User: What chemical problem does this site on a bacterial methyltransferase domain-containing protein pose for a 76-residue minibinder?

Target: MSVKESYDRVAGVYTETFFHELERKPFDRELLDRFAREVAGRGPVCDMGCGPGHVAAYLASRGVEALGVDLSPEMVAHAQRLSPGIPFRQGDMLSLDVGDGAWAGIAAFYSIIHVGRQDVVRALRELRRALRDGGALLLGFHGGQEVVHLDSWWEQPVSVDFTFFEPDEMTGYLKTAGFAVEESLARPPYAFEHQTRRVYILARKITP

Starting binder: MERIDLADRFELEIDGGWIYFRYISSNGNTHKELLADADDLIDYITTKKVLDLEDEEDRELAASFYEAVKEVMESL

Predicted structure:
Amino acid sequence: MSVKESYDRVAGVYTETFFHELERKPFDRELLDRFAREVAGRGPVCDMGCGPGHVAAYLASRGVEALGVDLSPEMVAHAQRLSPGIPFRQGDMLSLDVGDGAWAGIAAFYSIIHVGRQDVVRALRELRRALRDGGALLLGFHGGQEVVHLDSWWEQPVSVDFTFFEPDEMTGYLKTAGFAVEESLARPPYAFEHQTRRVYILARKITP
Amino acid sequence: MERIDLADRFELEIDGGWIYFRYISSNGNTHKELLADADDLIDYITTKKVLDLEDEEDRELAASFYEAVKEVMESL
Repeated sequence: MSVKESYDRVAGVYTETFFHELERKPFDRELLDRFAREVAGRGPVCDMGCGPGHVAAYLASRGVEALGVDLSPEMVAHAQRLSPGIPFRQGDMLSLDVGDGAWAGIAAFYSIIHVGRQDVVRALRELRRALRDGGALLLGFHGGQEVVHLDSWWEQPVSVDFTFFEPDEMTGYLKTAGFAVEESLARPPYAFEHQTRRVYILARKITP
Repeated sequence: MERIDLADRFELEIDGGWIYFRYISSNGNTHKELLADADDLIDYITTKKVLDLEDEEDRELAASFYEAVKEVMESL
């Protein structure tokens, strides 16, 4: 069972659980406000691994030309329904159907965690290719060294790996892929979240 | 924004009401950890082995970092 199929199975419950989550995450909203100020007016900005599209919707509310991409067609359907003014489409971070330099920015919240360590640099290079010169990447993930496998989620059968990364480890992958890291921030989890440290890295495309 | 030196490679950063433990890793990368309280700092230091609390000098550093965070939070 693939990550795509797993998320298709839980897309409805995932949407109900998480679509409004930013309302309870003041740190994340402040970080997204900073990102929005940096990228607004510079072109399209992608919510990569958008799920129900709530990050894209938030960025749009801050004046950003937002769009979303998710591996799961069922997630895309929910995102389109919930935010009909925002374009959403199915896509794979490892091989995007988009031209070079198409996007001014990418926000990838908790989507890189489904990319195995052996493929992270390749994924980041694909994101870099999609970014314009000077384009910005805001990456969010779980802090740690573990790979956690989930066989059941909301009592649905799934098969999903969650790869946790240390901040210094991800900084290394970003530099190798051709990004300059501008900010590396971590916070403790809120009480209502899974109890992992939450890491956010702001990075910038390096152009030779 | 305000930065308070704690020791070599270690600072507190105060920005918009957020208090960060700011440090430079052995690979030369800068990271910031948001602190909820002074105990959060000790938990982070221990869990991520930022300091070795079996070493006396590092225990003294951790104690001084703890007190610095408490002072900053009491002033807010």

Expert: The site mixes an exposed strand edge, a nonpolar patch and scattered charges, so a binder has to satisfy backbone groups, cover greasy surface and replace water around charged side chains all at once. The starting binder lays its fourth strand against the target's Ser184 and Ala186, with its helix near the target's Arg197. All structures and binding verdicts here come from computation, not experiment. Each variant is compared with the reference, the best design so far.

User: What does H31G/K48E do to the starting design?

Expert: It is far less likely to bind, by the model, and no reliable complex emerges. Binder His31, on the pairing strand, packs against target Pro167, Asp168 and Ser184 and hydrogen-bonds to the latter two. Glycine has no side chain to do this. On the helix, Glu48 puts a like charge where Lys48 forms a salt bridge with target Glu166. Either change could be responsible.

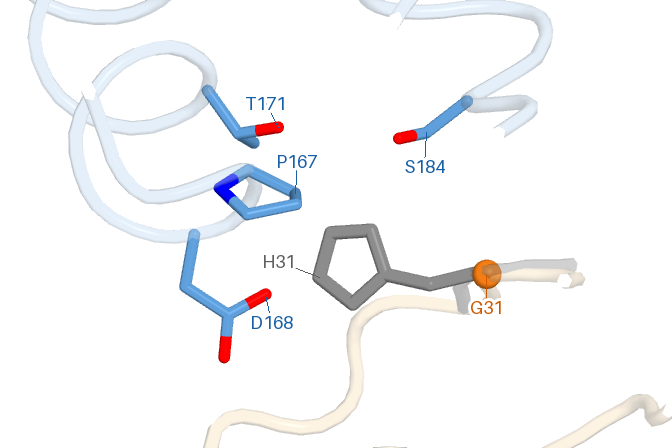
H31G is shown near target Pro167, Asp168, Thr171 and Ser184, with the old side chain gray, the new one orange and target residues blue. Throughout, dashed lines are the polar contacts of just the one model drawn; the text counts only contacts that most of the models share.

User: What about T30V/A36N?

Expert: The model rates this variant more likely to bind, and it becomes the reference. Val30, like the threonine it replaces, only grazes target Ser184. In a binder loop, Asn36 brushes target Pro188, where alanine has no steady contact. Binder Asp40 also loses its salt bridge to target Arg197. These contacts do not explain the gain.

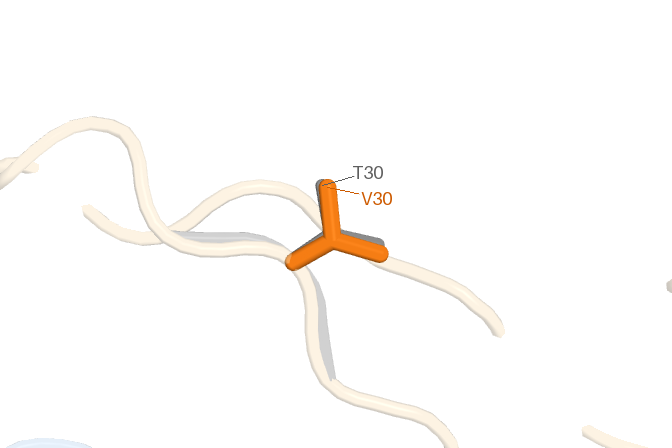
T30V is shown with no target residue close enough to draw.

User: How does W18H/E33K fare?

Expert: Binding is far less likely, by the model, which cannot place the binder with confidence. Trp18, on the binder's third strand, covers target Phe27 and Glu30 and hydrogen-bonds to that glutamate; histidine offers much less surface. On the pairing strand, Glu33 forms a salt bridge with target Arg197, which lysine would probably repel. The two effects cannot be separated.

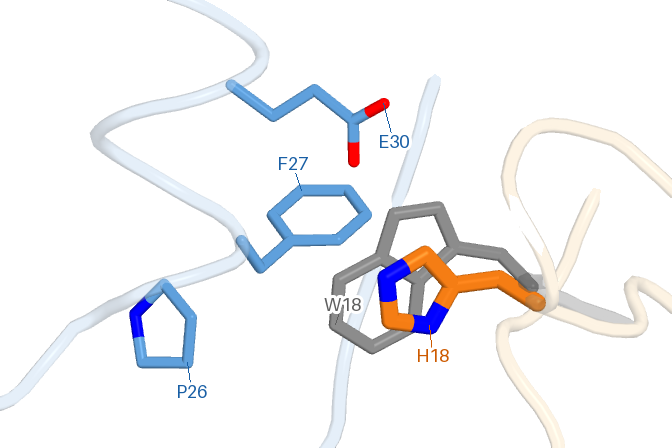
W18H is overlaid on the reference pose near target Pro26, Phe27 and Glu30.

User: And E33K/Y44F?

Expert: This too is far less likely to bind, by the model, with no dependable pose. Binder Tyr44, on the helix, only skims target Arg197 in this reference, and phenylalanine removes just its hydroxyl. That makes the charge reversal at position 33, shared with the previous variant, the stronger suspect, though it is not isolated.

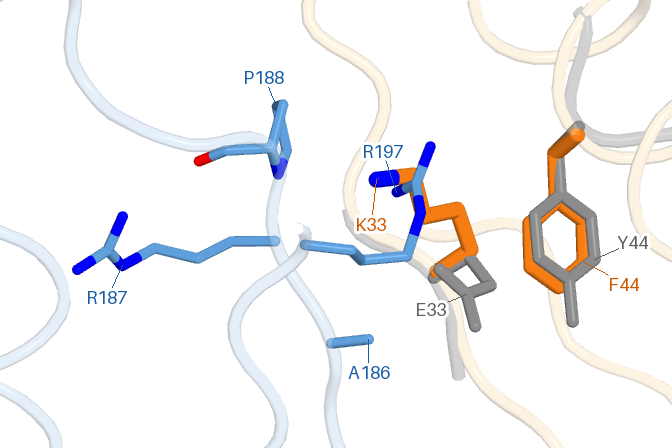
E33K/Y44F is overlaid on the reference pose near target Ala186, Arg187, Pro188 and Arg197.

User: What happens with N29M?

Expert: The model finds it far less likely to bind and yields no convincing complex. Binder Asn29, on the pairing strand, hydrogen-bonds to target Asp168 and Lys175 while resting against Thr171. An amide can donate to an acid and accept from an amine, and methionine presumably cannot stand in between these opposite charges.

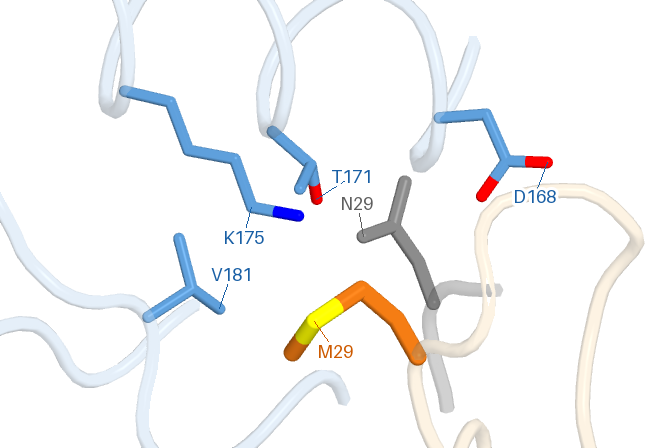
N29M is shown near target Asp168, Thr171, Lys175 and Val181.

User: What does E33A do?

Expert: It leaves the design less likely to bind, by the model. The salt bridge from binder Glu33 to target Arg197 gives way to a faint contact with Ala186. Binder Asp40 and Tyr44 settle against target Pro188 and Arg197, respectively, but binder Tyr20 leaves target Leu185, and the bridge from binder Lys48 to target Glu166 breaks. The new packing apparently fails to repay those losses.

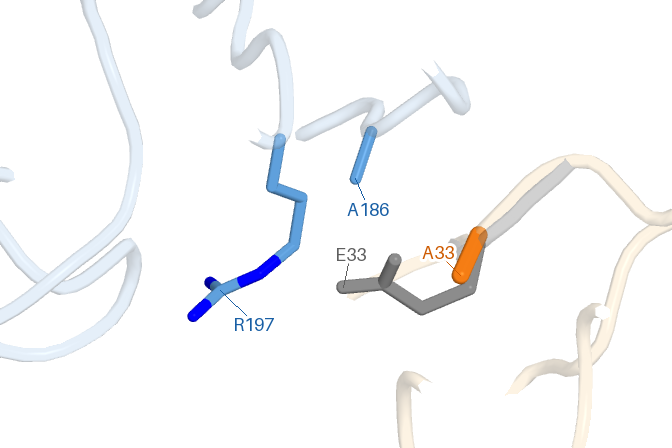
E33A is shown near target Ala186 and Arg197.

User: And E33G?

Expert: By the model, it is far less likely to bind, and the pose becomes uncertain. Glycine gives up the same salt bridge as alanine yet fares worse, perhaps because its flexibility also loosens the binder's pairing strand.

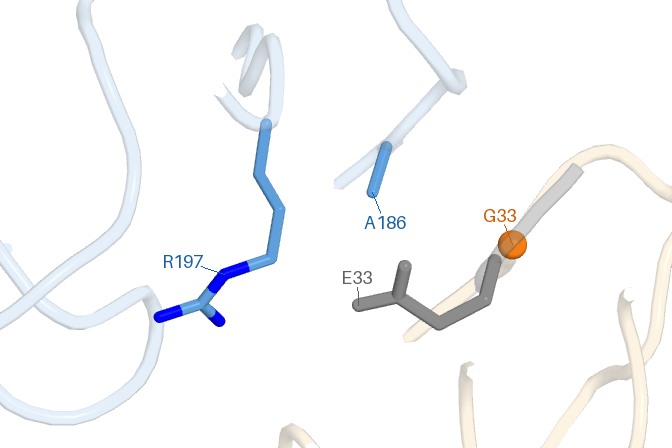
E33G is shown near target Ala186 and Arg197.

User: What comes of T47S/K48A?

Expert: This pair is more likely to bind, by the model, and is carried forward as the reference. On the binder's helix, Ser47 hydrogen-bonds to target Arg197, whereas threonine makes no lasting contact. Ala48 surrenders the salt bridge to target Glu166, only brushing it and Arg197. Binder Asp40 and Tyr44 now pack against target Pro188 and Arg197, respectively, while binder Glu33 loses its bridge to that arginine. Smaller side chains may let the helix sit closer, but neither substitution can be credited alone.

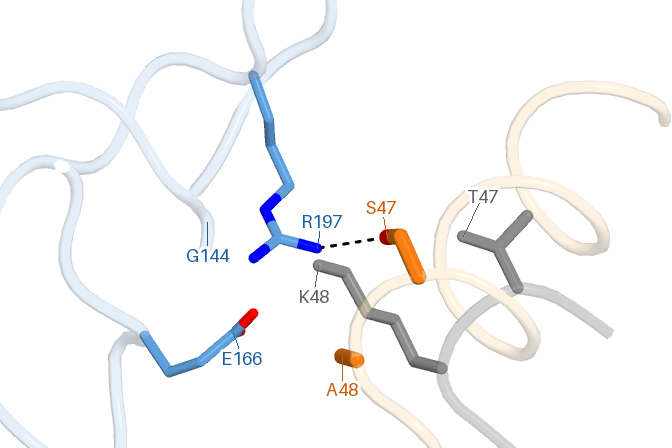
T47S/K48A is shown near target Gly144, Glu166 and Arg197.

User: What does E33A do in this background?

Expert: Here it makes the design more likely to bind, by the model, and joins the reference. Binder Glu33 now merely packs against target Ala186, so there is no salt bridge to lose. Alanine touches Ala186 only lightly, and binder Tyr44 moves onto it. Binder Ser47 adds packing and a backbone hydrogen bond to target Arg197. Trimming an unpaired charge seems to make room for the helix, which would explain why the same substitution has opposite effects in two backgrounds.

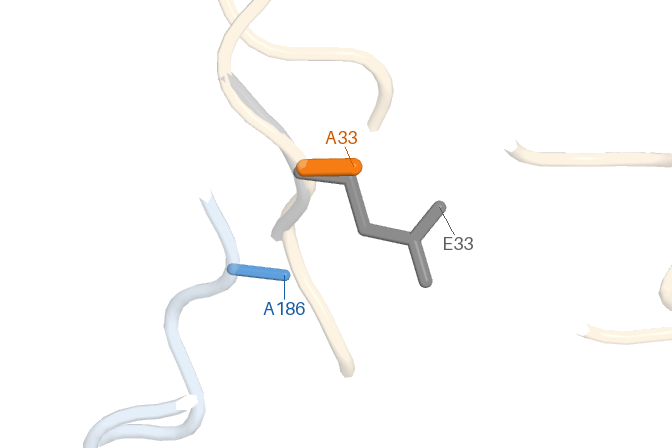
E33A is shown near target Ala186.

User: How about N29A/L34K?

Expert: The variant is far less likely to bind, by the model, with no trustworthy placement. Alanine cannot supply binder Asn29's hydrogen bonds to target Asp168 and Lys175. Further along the strand, Leu34 nestles against target Phe27, Arg187 and Pro188, with its backbone bonded to Ala186. Lysine would bring a positive charge into this largely nonpolar spot beside an arginine. Both changes could plausibly contribute.

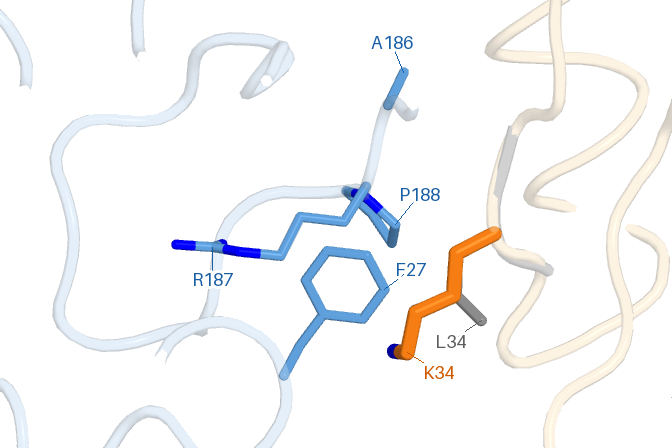
L34K is overlaid on the reference pose near target Phe27, Ala186, Arg187 and Pro188.

User: What is the result of A33E/A48S?

Expert: The model judges it less likely to bind. The restored Glu33 packs against target Ala186 without regaining a salt bridge, and Ser48 skims target Glu166 and Arg197 just as alanine does. Binder Ser47 loses its packing and backbone hydrogen bond to Arg197. This fits glutamate crowding the helix, although Ser48 may play a part.

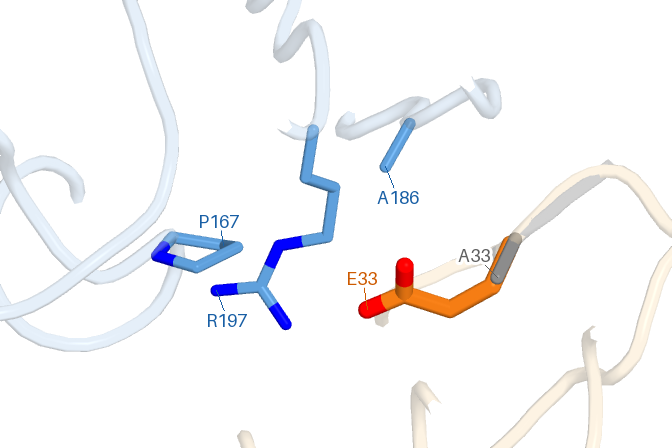
A33E is shown near target Pro167, Ala186 and Arg197.

User: And K32L/S47L?

Expert: It comes out far less likely to bind, by the model. Leu32 keeps the backbone hydrogen bonds to target Ser184 and Ala186 and the packing on Leu185, but loses the lysine's salt bridge to Glu183. Leu47 only grazes target Glu166 and Arg197, forfeiting the serine's hydrogen bonds. Strand pairing alone does not seem to make up for the lost polar contacts.

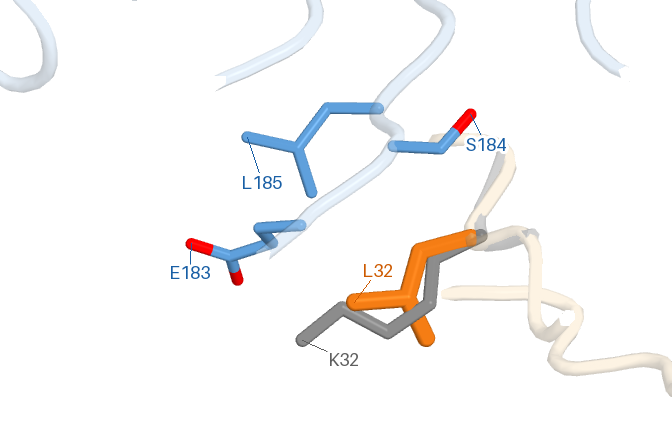
K32L is shown near target Glu183, Ser184 and Leu185.

User: What does N36M change?

Expert: It is about as likely to bind as the reference, by the model, so Asn36 stays. Methionine reaches from the binder's loop to pack against target Pro188 and Tyr190, whereas asparagine just brushes Pro188. The added contact brings no clear benefit, perhaps because it lies at the rim of the interface.

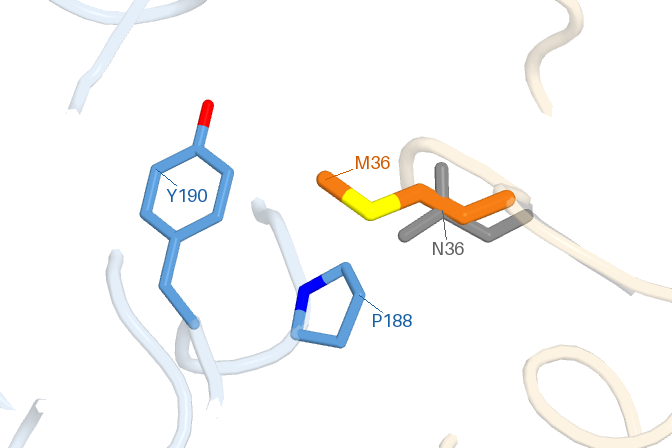
N36M is shown near target Pro188 and Tyr190.

User: How does H31P do?

Expert: By the model, it is less likely to bind. Proline keeps only a light touch on target Ser184, giving up the histidine's hydrogen bonds to Asp168 and Ser184 and its packing there and on Pro167. Binder Asn29 gains packing against Asp168, apparently too little to compensate. The loss may reflect both the missing polar ring and proline's poor fit in a strand.

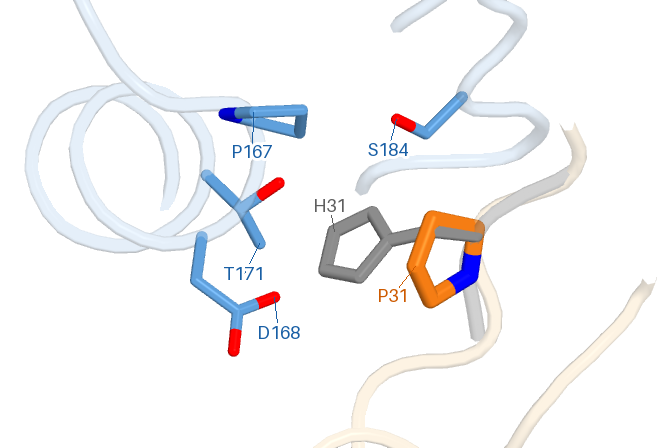
H31P is shown near target Pro167, Asp168, Thr171 and Ser184.

User: What about A33H/L34I?

Expert: The model makes this variant far less likely to bind. His33 packs against target Ala186, Arg187, Pro188 and Arg197, much more than alanine reaches. Ile34 keeps target Phe27, Arg187 and the backbone bond to Ala186 but loses Pro188. Meanwhile, binder Tyr20 leaves Phe27, Tyr44 leaves Ala186, and Ser47 loses its backbone bond to Arg197. A bulky ring or a branched neighbor may be displacing more useful contacts.

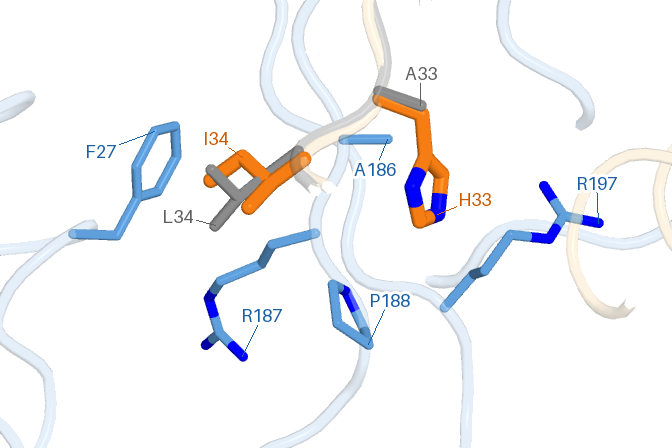
A33H/L34I is shown near target Phe27, Ala186, Arg187, Pro188 and Arg197.

User: Which design is best overall?

Expert: The one carrying T30V/E33A/A36N/T47S/K48A. By the model, it is far more likely to bind than the start, and its interface is predicted with confidence.

Final binder: MERIDLADRFELEIDGGWIYFRYISSNGNVHKALLNDADDLIDYITSAKVLDLEDEEDRELAASFYEAVKEVMESL

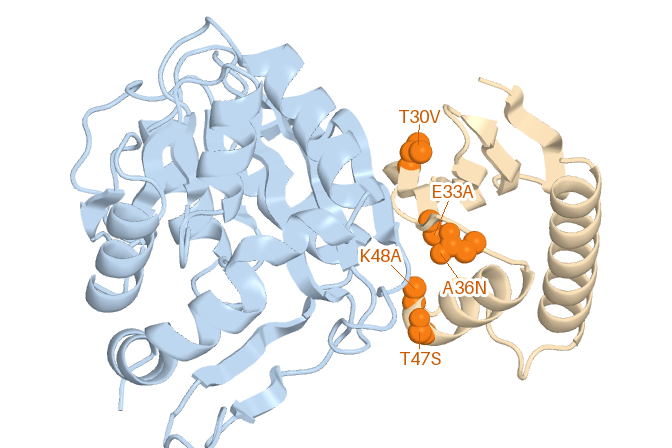
The whole final complex shows the target in pale blue, the binder in pale orange and the side chains that differ from the start as orange spheres.

User: So what does this target want from a binder?

Expert: The predictions favor a strand whose backbone pairs with target Ser184 and Ala186 through binder positions 32 and 34. Around target Asp168, they favor hydrogen-bonding side chains: binder Ser25, Asn27, Asn29 and His31, with single substitutions supporting the last two. Binder Trp18, Tyr20 and Leu34 cover target Phe27 with aromatic and aliphatic surface, and binder Lys32 pairs with target Glu183, though these roles are not tested individually.

Near target Arg197, the favored arrangement has binder Tyr44 packing, Ser47 hydrogen-bonding, and alanines at 33 and 48. Glutamate at 33 appears worthwhile only while it bridges to that arginine. The predictions argue against glycine, lysine or a bulky ring at 33, nonpolar replacements at 29, 32 or 47, and glycine or proline at 31, although several of these appear only in paired substitutions. Extra packing at 36 brings no predicted advantage.